# Designing a nanobody against a DUF603 domain-containing protein

The target was a DUF603 domain-containing protein from Oscillospiraceae.

Target sequence: MKKHAELTASQIRYLIAIKRLYERQGSVRGADIARELKVSKASVHRMMDFFEQVQYVKRDCGKHIVLTDDGMGKALEYEKYSMELNKRLFHSELCDNIEETAICYFLANLSEEKLACLFPKEAGI

Starting nanobody, numbered sequentially along the chain: EVQLVESGGGLVQAGESLRLSCAASGSLSDADAVGWYRQPPGKQREGVAAIVLVDLIVYAESVKGRFAISKANAKNTVYLQMNSLRPEDTAVYYCKVANRAGPYWGQGTQVTVSS

Predicted structure:
């Protein structure tokens, strides 16, 4: 079984942003991410190199950023946790940039075991 | 219901400091989060700083090292110390308090930074 590396708050934030940009506009370039997260293009480039190394993203011939199955799976998982924490902590439907940052710090400091306790799946047995 | 009243805004020159205050009508000790948000001219409202639960403090990247959020539970007040102000910090600044009854917003205070 393949273990996923623990992600930092920044890495979680980027991963969710890539997924959301793809859903909103169908394709994602580094400039879109930089604009969405209000970070430098150099920072985005370094983060995409990291995500390529851990096989969460690929780049196609047009330099579009595409989530892999593993990357999409992690993005969906963290997005679900982020939405639930936003309701519990900020009591709102909309996720602001610093609210998402706070939530991502919170998520990055939780183990998979603690995440399972906070967001349990129904017990079968 | 919590009512929030911001104060301390005004017109200042670049490089100067301001301290914003947000007086709450109820206890802040029960809040899950308190924070400061701003709306620059012609732009969407954006988060500036927040205190989450007991002591998790977050800042927008653009204000790290210049702004400091704090709260005084005995005074039911949230503060934003703004140092080394820049023209791009010009905005209406809003206080937010989030608890189980919902998020509450103040009316806003104008901060204008001239060069």
């Amino acid at each position: 079984m393949k273990k996923h590396a623990e992600l930092t708050a920044s890495q979680i934030r980027y991963l969710i942003a890539i997924k959301r940009l793809y859903e909103r506009q169908g394709s994602v370039r580094g400039a879109d991410i930089a604009r969405e997260l209000k970070v430098s293009k150099a920072s985005v480039h370094r983060m995409m190199d990291f995500f390529e190394q851990v096989q969460y993203v690929k780049r196609d011939c047009g330099k579009h950023i595409v989530l892999t199955d593993d990357g999409m799976g992690k993005a969906l998982e963290y997005e679900k946790y982020s939405m639930e924490l936003n309701k519990r902590l900020f009591h709102s439907e909309l996720c602001d940039n610093i609210e998402e940052t706070a939530i991502c710090y919170f998520l990055a400091n939780l183990s998979e075991e603690k995440l399972a306790c906070l967001f349990p799946k129904e017990a079968g047995i | 219901e919590v009512q929030l009243v911001e104060s301390g805004g005004g017109l200042v020159q670049a490089g100067e400091s301001l301290r914003l205050s947000c007086a709450a009508s109820g206890s802040l000790s029960d809040a899950d989060a308190v924070g400061w948000y701003r709306q620059p001219p012609g732009k969407q409202r954006e988060g500036v700083a927040a205190i989450v639960l007991v002591d998790l403090i977050v800042y927008a990247e653009s204000v790290k090292g210049r702004f400091a959020i704090s709260k005084a539970n005995a005074k039911n007040t949230v503060y934003l110390q703004m140092n080394s102000l820049r023209p791009e910090d010009t905005a209406v600044y809003y206080c937010k308090v989030a608890n189980r009854a919902g998020p509450y917003w103040g009316q806003g205070t104008q901060v204008t930074v001239s060069s």

All structures and binding effects here are model predictions, and experiments might show something different.

## CDR1 beside the target's Leu89

The first trial, D32N, improved predicted binding. The binder's Asp32 had rested against the target's Leu89 and hydrogen-bonded to His91. Asn32 kept the Leu89 contact but bonded to the backbone of the target's Arg88 instead. Unlike a carboxylate, an amide can donate a hydrogen bond to a backbone carbonyl, which may explain the gain. The edit was carried forward.

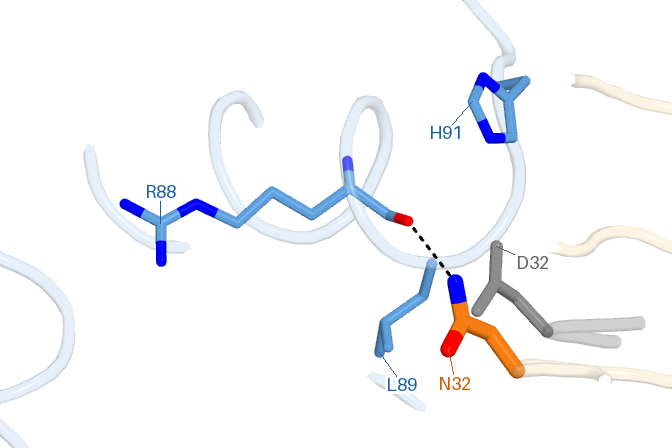
D32N near the target's Arg88, Leu89 and His91, with the old side chain in gray, the new one in orange and target residues in blue. Dashes in these pictures mark polar contacts in a single prediction; some don't hold up in repeat predictions, and the text doesn't count them.

## CDR2 along the target's helices

With V54F, predicted affinity rose. Val54 had made no lasting contact, whereas the phenylalanine ring reached the target's Phe106, Leu110 and Lys114. Covering this largely nonpolar surface apparently outweighed the loss of a contact between the binder's Leu53 and Phe106. Phe54 joined Asn32 in the best design so far.

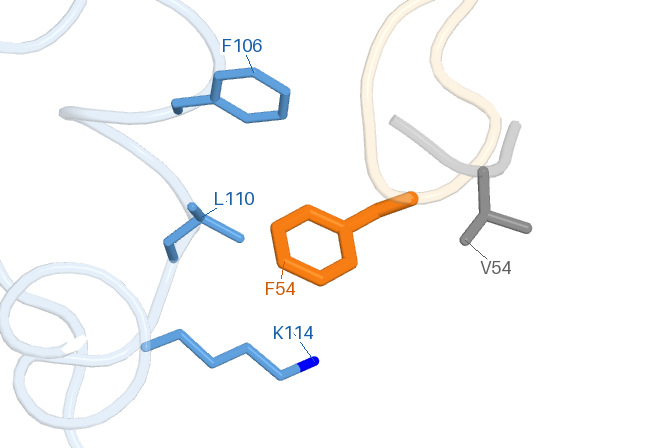
V54F beside the target's Phe106, Leu110 and Lys114, with the old binder laid onto the new pose.

V58A ranked lower and was dropped. Val58 had lain against the target's Ile98, Thr101 and Ala102, and alanine traded Ile98 for Tyr105. Nearby contacts shifted both ways, with the binder's Phe54 losing Leu110 and its Leu56 losing Ala102. A lone methyl group probably filled this stretch less well than branched valine.

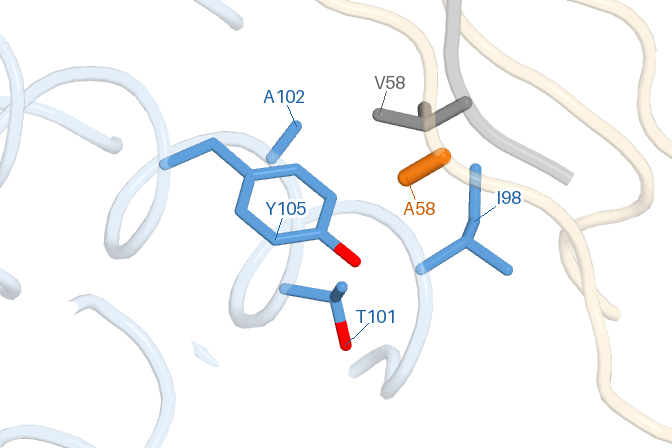
V58A with the target's Ile98, Thr101, Ala102 and Tyr105.

## Around the target's Phe90 and His91

A33L left predicted binding about the same. Leucine retained alanine's contact with the target's Phe90 and also reached Glu99, while the binder's Asn32 moved its hydrogen bond to the backbone of Leu89. There seemed to be room for a larger nonpolar group but no reward, so Ala33 stayed.

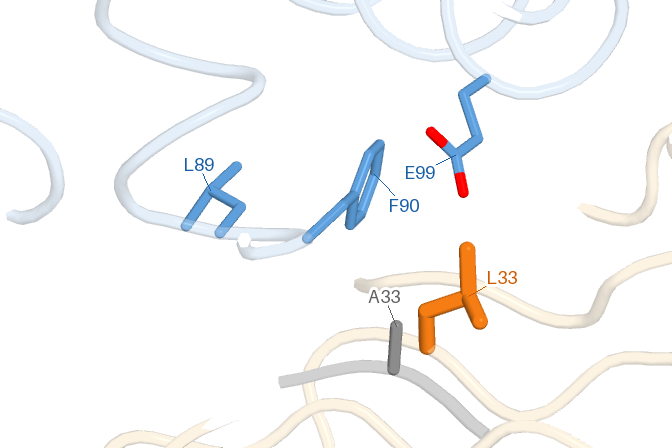
A33L beside the target's Leu89, Phe90 and Glu99.

In CDR3, A98V also ranked about level and was not kept. Valine touched the target's Leu89 as well as Phe90, alanine's existing partner, but the binder's Asn99 lost its backbone hydrogen bond to His91. The two effects may have cancelled.

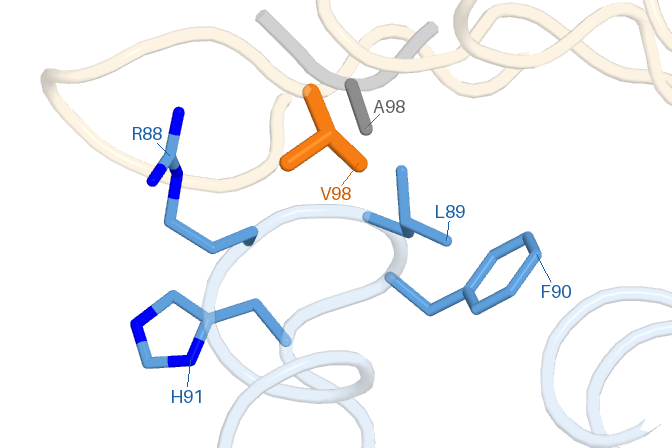
A98V with the target's Arg88, Leu89, Phe90 and His91.

Predicted affinity hardly moved with P103S. Serine leaned on the target's His91 just as proline had, suggesting that this contact did not require a rigid ring. Pro103 remained.

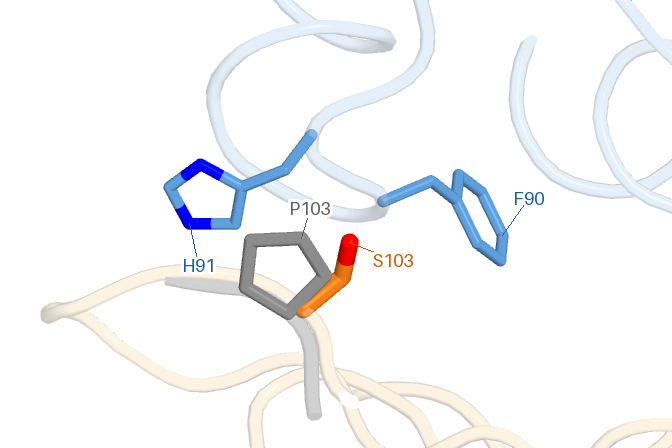
P103S near the target's Phe90 and His91.

K96L was predicted to destabilize the complex severely. The binder's Lys96 had formed a salt bridge with the target's Glu99 and a hydrogen bond to the backbone of Phe90. Leucine could make neither and found no stable partner, and the binder's Ala98 lost its contact with Phe90 too. The lysine's charged tip thus appeared to be an anchor, and it was retained.

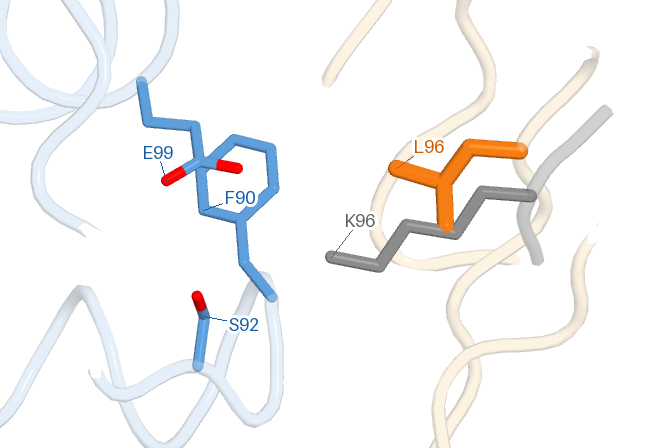
K96L with the target's Phe90, Ser92 and Glu99.

With G102A, predicted binding was essentially unchanged. Both glycine and alanine only grazed the target's His91, so the added methyl had little to act on. The edit was set aside.

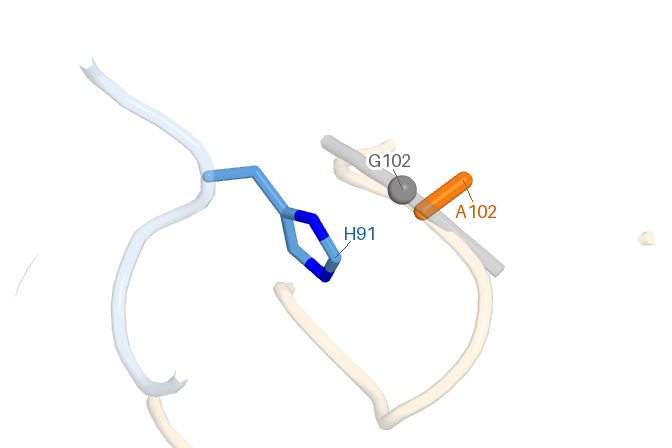
G102A near the target's His91.

R100Q was likewise expected neither to help nor to hurt, and was not adopted. Arginine and glutamine each just brushed the target's His91, implying that the positive charge contributed little in this design.

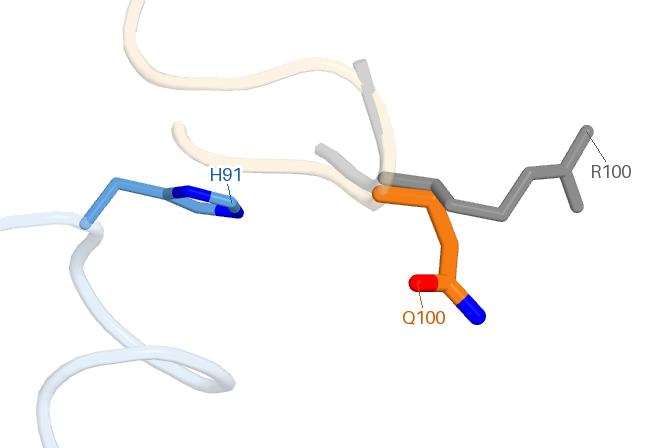
R100Q near the target's His91.

## Position 33 with CDR3 and CDR2

A33N and A101R together ranked far lower. The binder's Ala33 had sat against the target's Phe90, while its Ala101 had scarcely reached His91. The variant could not be placed reliably on the target, so its contacts were unknown. A polar amide may suit Phe90 poorly, given that alanine and leucine were both accepted there, but the two edits could not be separated. Neither was kept.

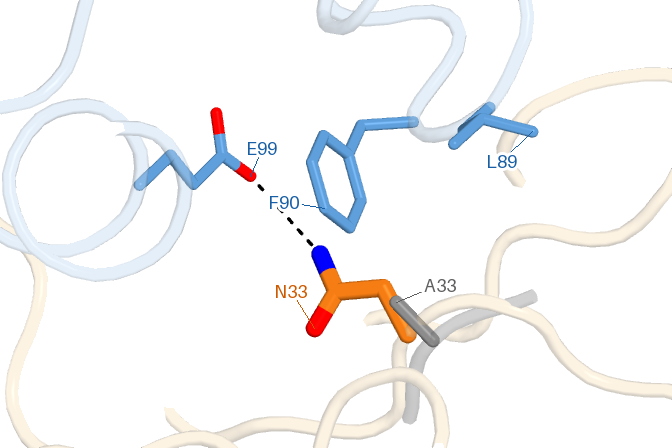
A33N with the target's Leu89, Phe90 and Glu99.

Pairing A33N with V58Y sharply reduced predicted binding, again without a trustworthy pose. Tyrosine might have been too bulky for Val58's place against the target's Ile98, Thr101 and Ala102. The shared edit made Asn33 a suspect in both results, although it was never tried alone. This pair was discarded too.

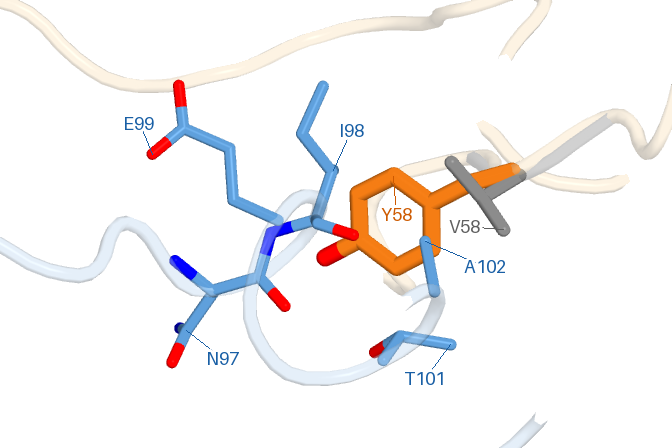
V58Y near the target's Ile98, Thr101 and Ala102, with the variant laid onto the earlier design's pose.

## CDR2 and CDR3 between the target's Leu89 and Leu118

F54W made no appreciable difference to predicted affinity. Tryptophan held on to the target's Phe106 and Lys114 and exchanged Leu110 for Leu118. Either aromatic ring seemed able to cover this patch, and Phe54 stayed.

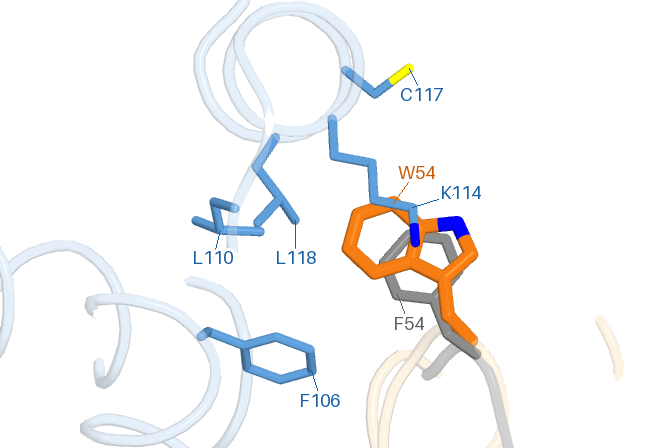
F54W with the target's Phe106, Leu110, Lys114 and Leu118.

The combination of L53I and G102R was predicted to stabilize the complex. Leu53 had touched only the target's Leu89, while isoleucine, which branches closer to the backbone, also met Phe106 and Leu118. Arg102, like the glycine before it, only skimmed the target's His91, but the binder's Arg100 gained a backbone hydrogen bond to that residue. Broader nonpolar packing or a shift in CDR3 could each have contributed, and neither edit was tested alone. Both entered the best design so far.

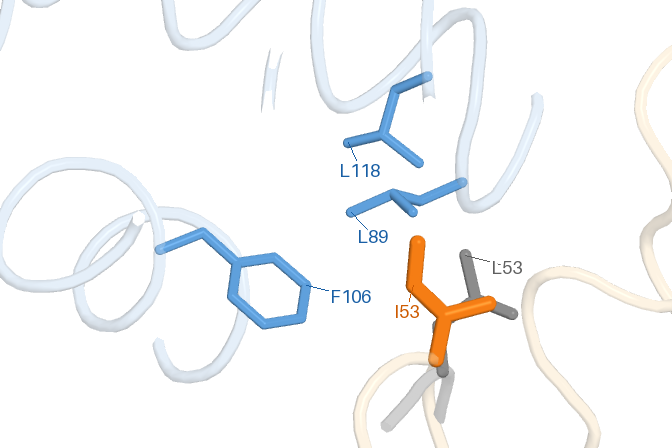
L53I among the target's Leu89, Phe106 and Leu118.

V52D caused a steep fall in predicted affinity and was rejected. Val52 had nestled against the target's Leu89, Phe90 and Phe106. No dependable pose emerged for the variant, but a likely cause was the cost of taking a charged group out of water and into a hydrophobic cluster.

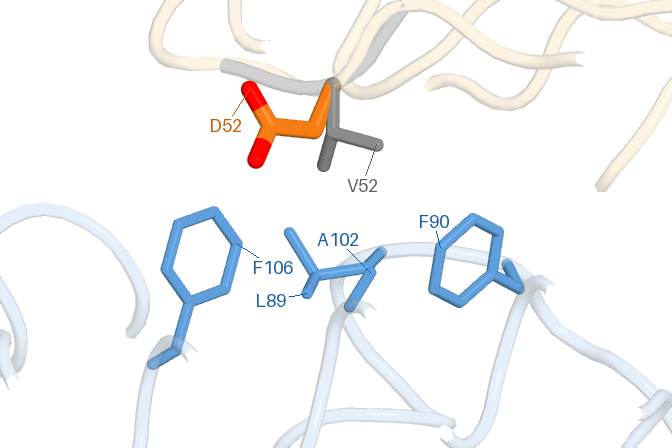
V52D near the target's Leu89, Phe90 and Phe106, with the variant laid onto the earlier design's pose.

I53Y with Y59I was expected to hurt. Of Ile53's three target partners, tyrosine kept only Leu118, and the binder's Phe54 lost Phe106. Position 59 had only a glancing contact with the target's Ile98 before and after. The contacts pointed toward a poor fit for the ring at 53, though Y59I could not be cleared. Both edits were dropped.

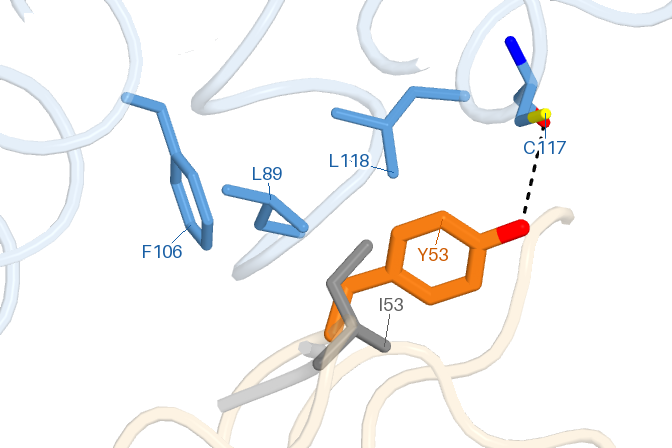
I53Y with the target's Leu89, Phe106 and Leu118.

A variant carrying V52E and P103V ranked much lower, gave no reliable pose and was abandoned. It replaced the valine facing the target's Leu89, Phe90 and Phe106 and the proline resting on His91. Since aspartate alone at 52 had a similar effect and position 103 had tolerated serine, the glutamate was the likelier cause.

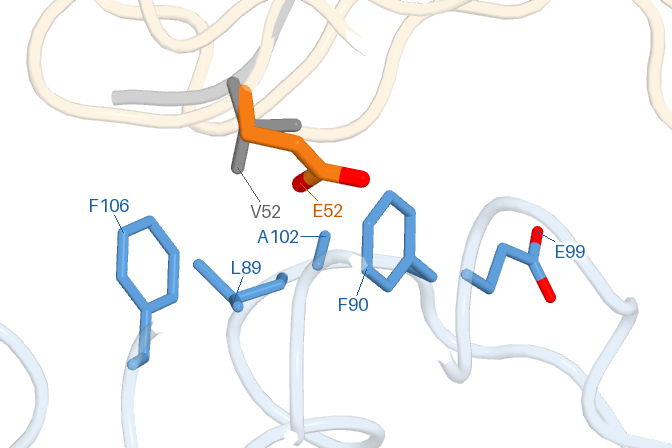
V52E near the target's Leu89, Phe90 and Phe106, with the variant laid onto the earlier design's pose.

I53L together with A98W reduced predicted binding. Leu53 lost the target's Leu118 and only brushed Leu89 and Phe106. Trp98 kept alanine's contact with the target's Phe90 and both touched and hydrogen-bonded to Glu99, but the binder's Tyr37 lost its hold on Glu99 and Ala33 lost Phe90. New hydrogen bonds elsewhere, including one from Tyr37 to the target's Asp96, evidently did not compensate. Looser packing at 53, crowding at 98 or both may have been responsible, and neither edit was kept.

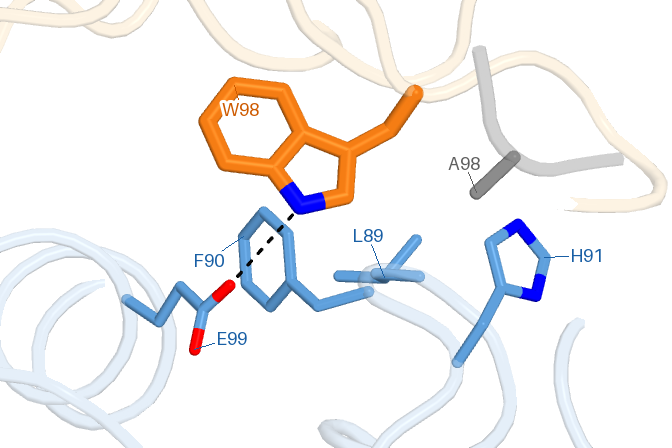
A98W with the target's Leu89, Phe90, His91 and Glu99.

## The whole interface

The best design overall carried D32N, L53I, V54F and G102R. It ranked far higher than the starting nanobody, with moderate confidence in its predicted interface.

Final sequence: EVQLVESGGGLVQAGESLRLSCAASGSLSDANAVGWYRQPPGKQREGVAAIVIFDLIVYAESVKGRFAISKANAKNTVYLQMNSLRPEDTAVYYCKVANRARPYWGQGTQVTVSS

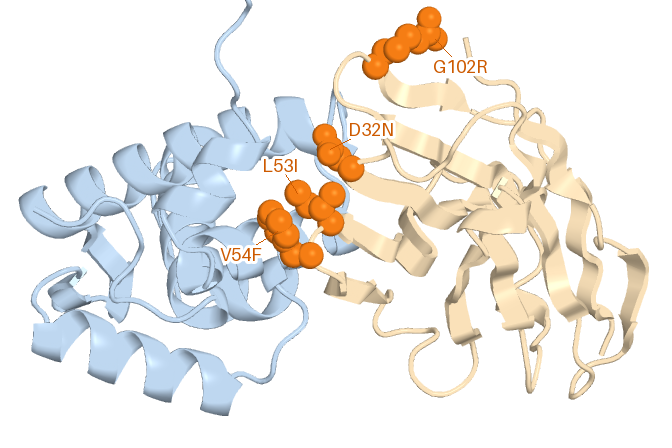
The final complex, with the target in pale blue, the binder in pale orange and side chains that differ from the start as orange spheres.

The predictions favor a nonpolar CDR2 spread over the target's Leu89, Phe90, Phe106, Leu110 and Leu118. On the binder, that means valine at 52, isoleucine at 53 (supported only by paired edits) and phenylalanine or tryptophan at 54, with valine at 58 against the target's Ile98 and Ala102. Nonpolar side chains of modest size suit positions 33 and 98, which face Phe90.

The favored polar contacts run from the binder's Lys96 to the target's Glu99 and Phe90 backbone, and from Asn32 to the Arg88 backbone. The binder's Tyr37 and Gly47, never varied, add modelled hydrogen bonds to Glu99 and Asp96. Positions 100, 102 and 103 appear more forgiving.

Above all, the predictions argue against an acidic residue at 52 or the loss of Lys96, and less strongly against shrinking Val58. Asn33, Tyr53, Tyr58 and Trp98 also call for caution, although each appeared only alongside another edit.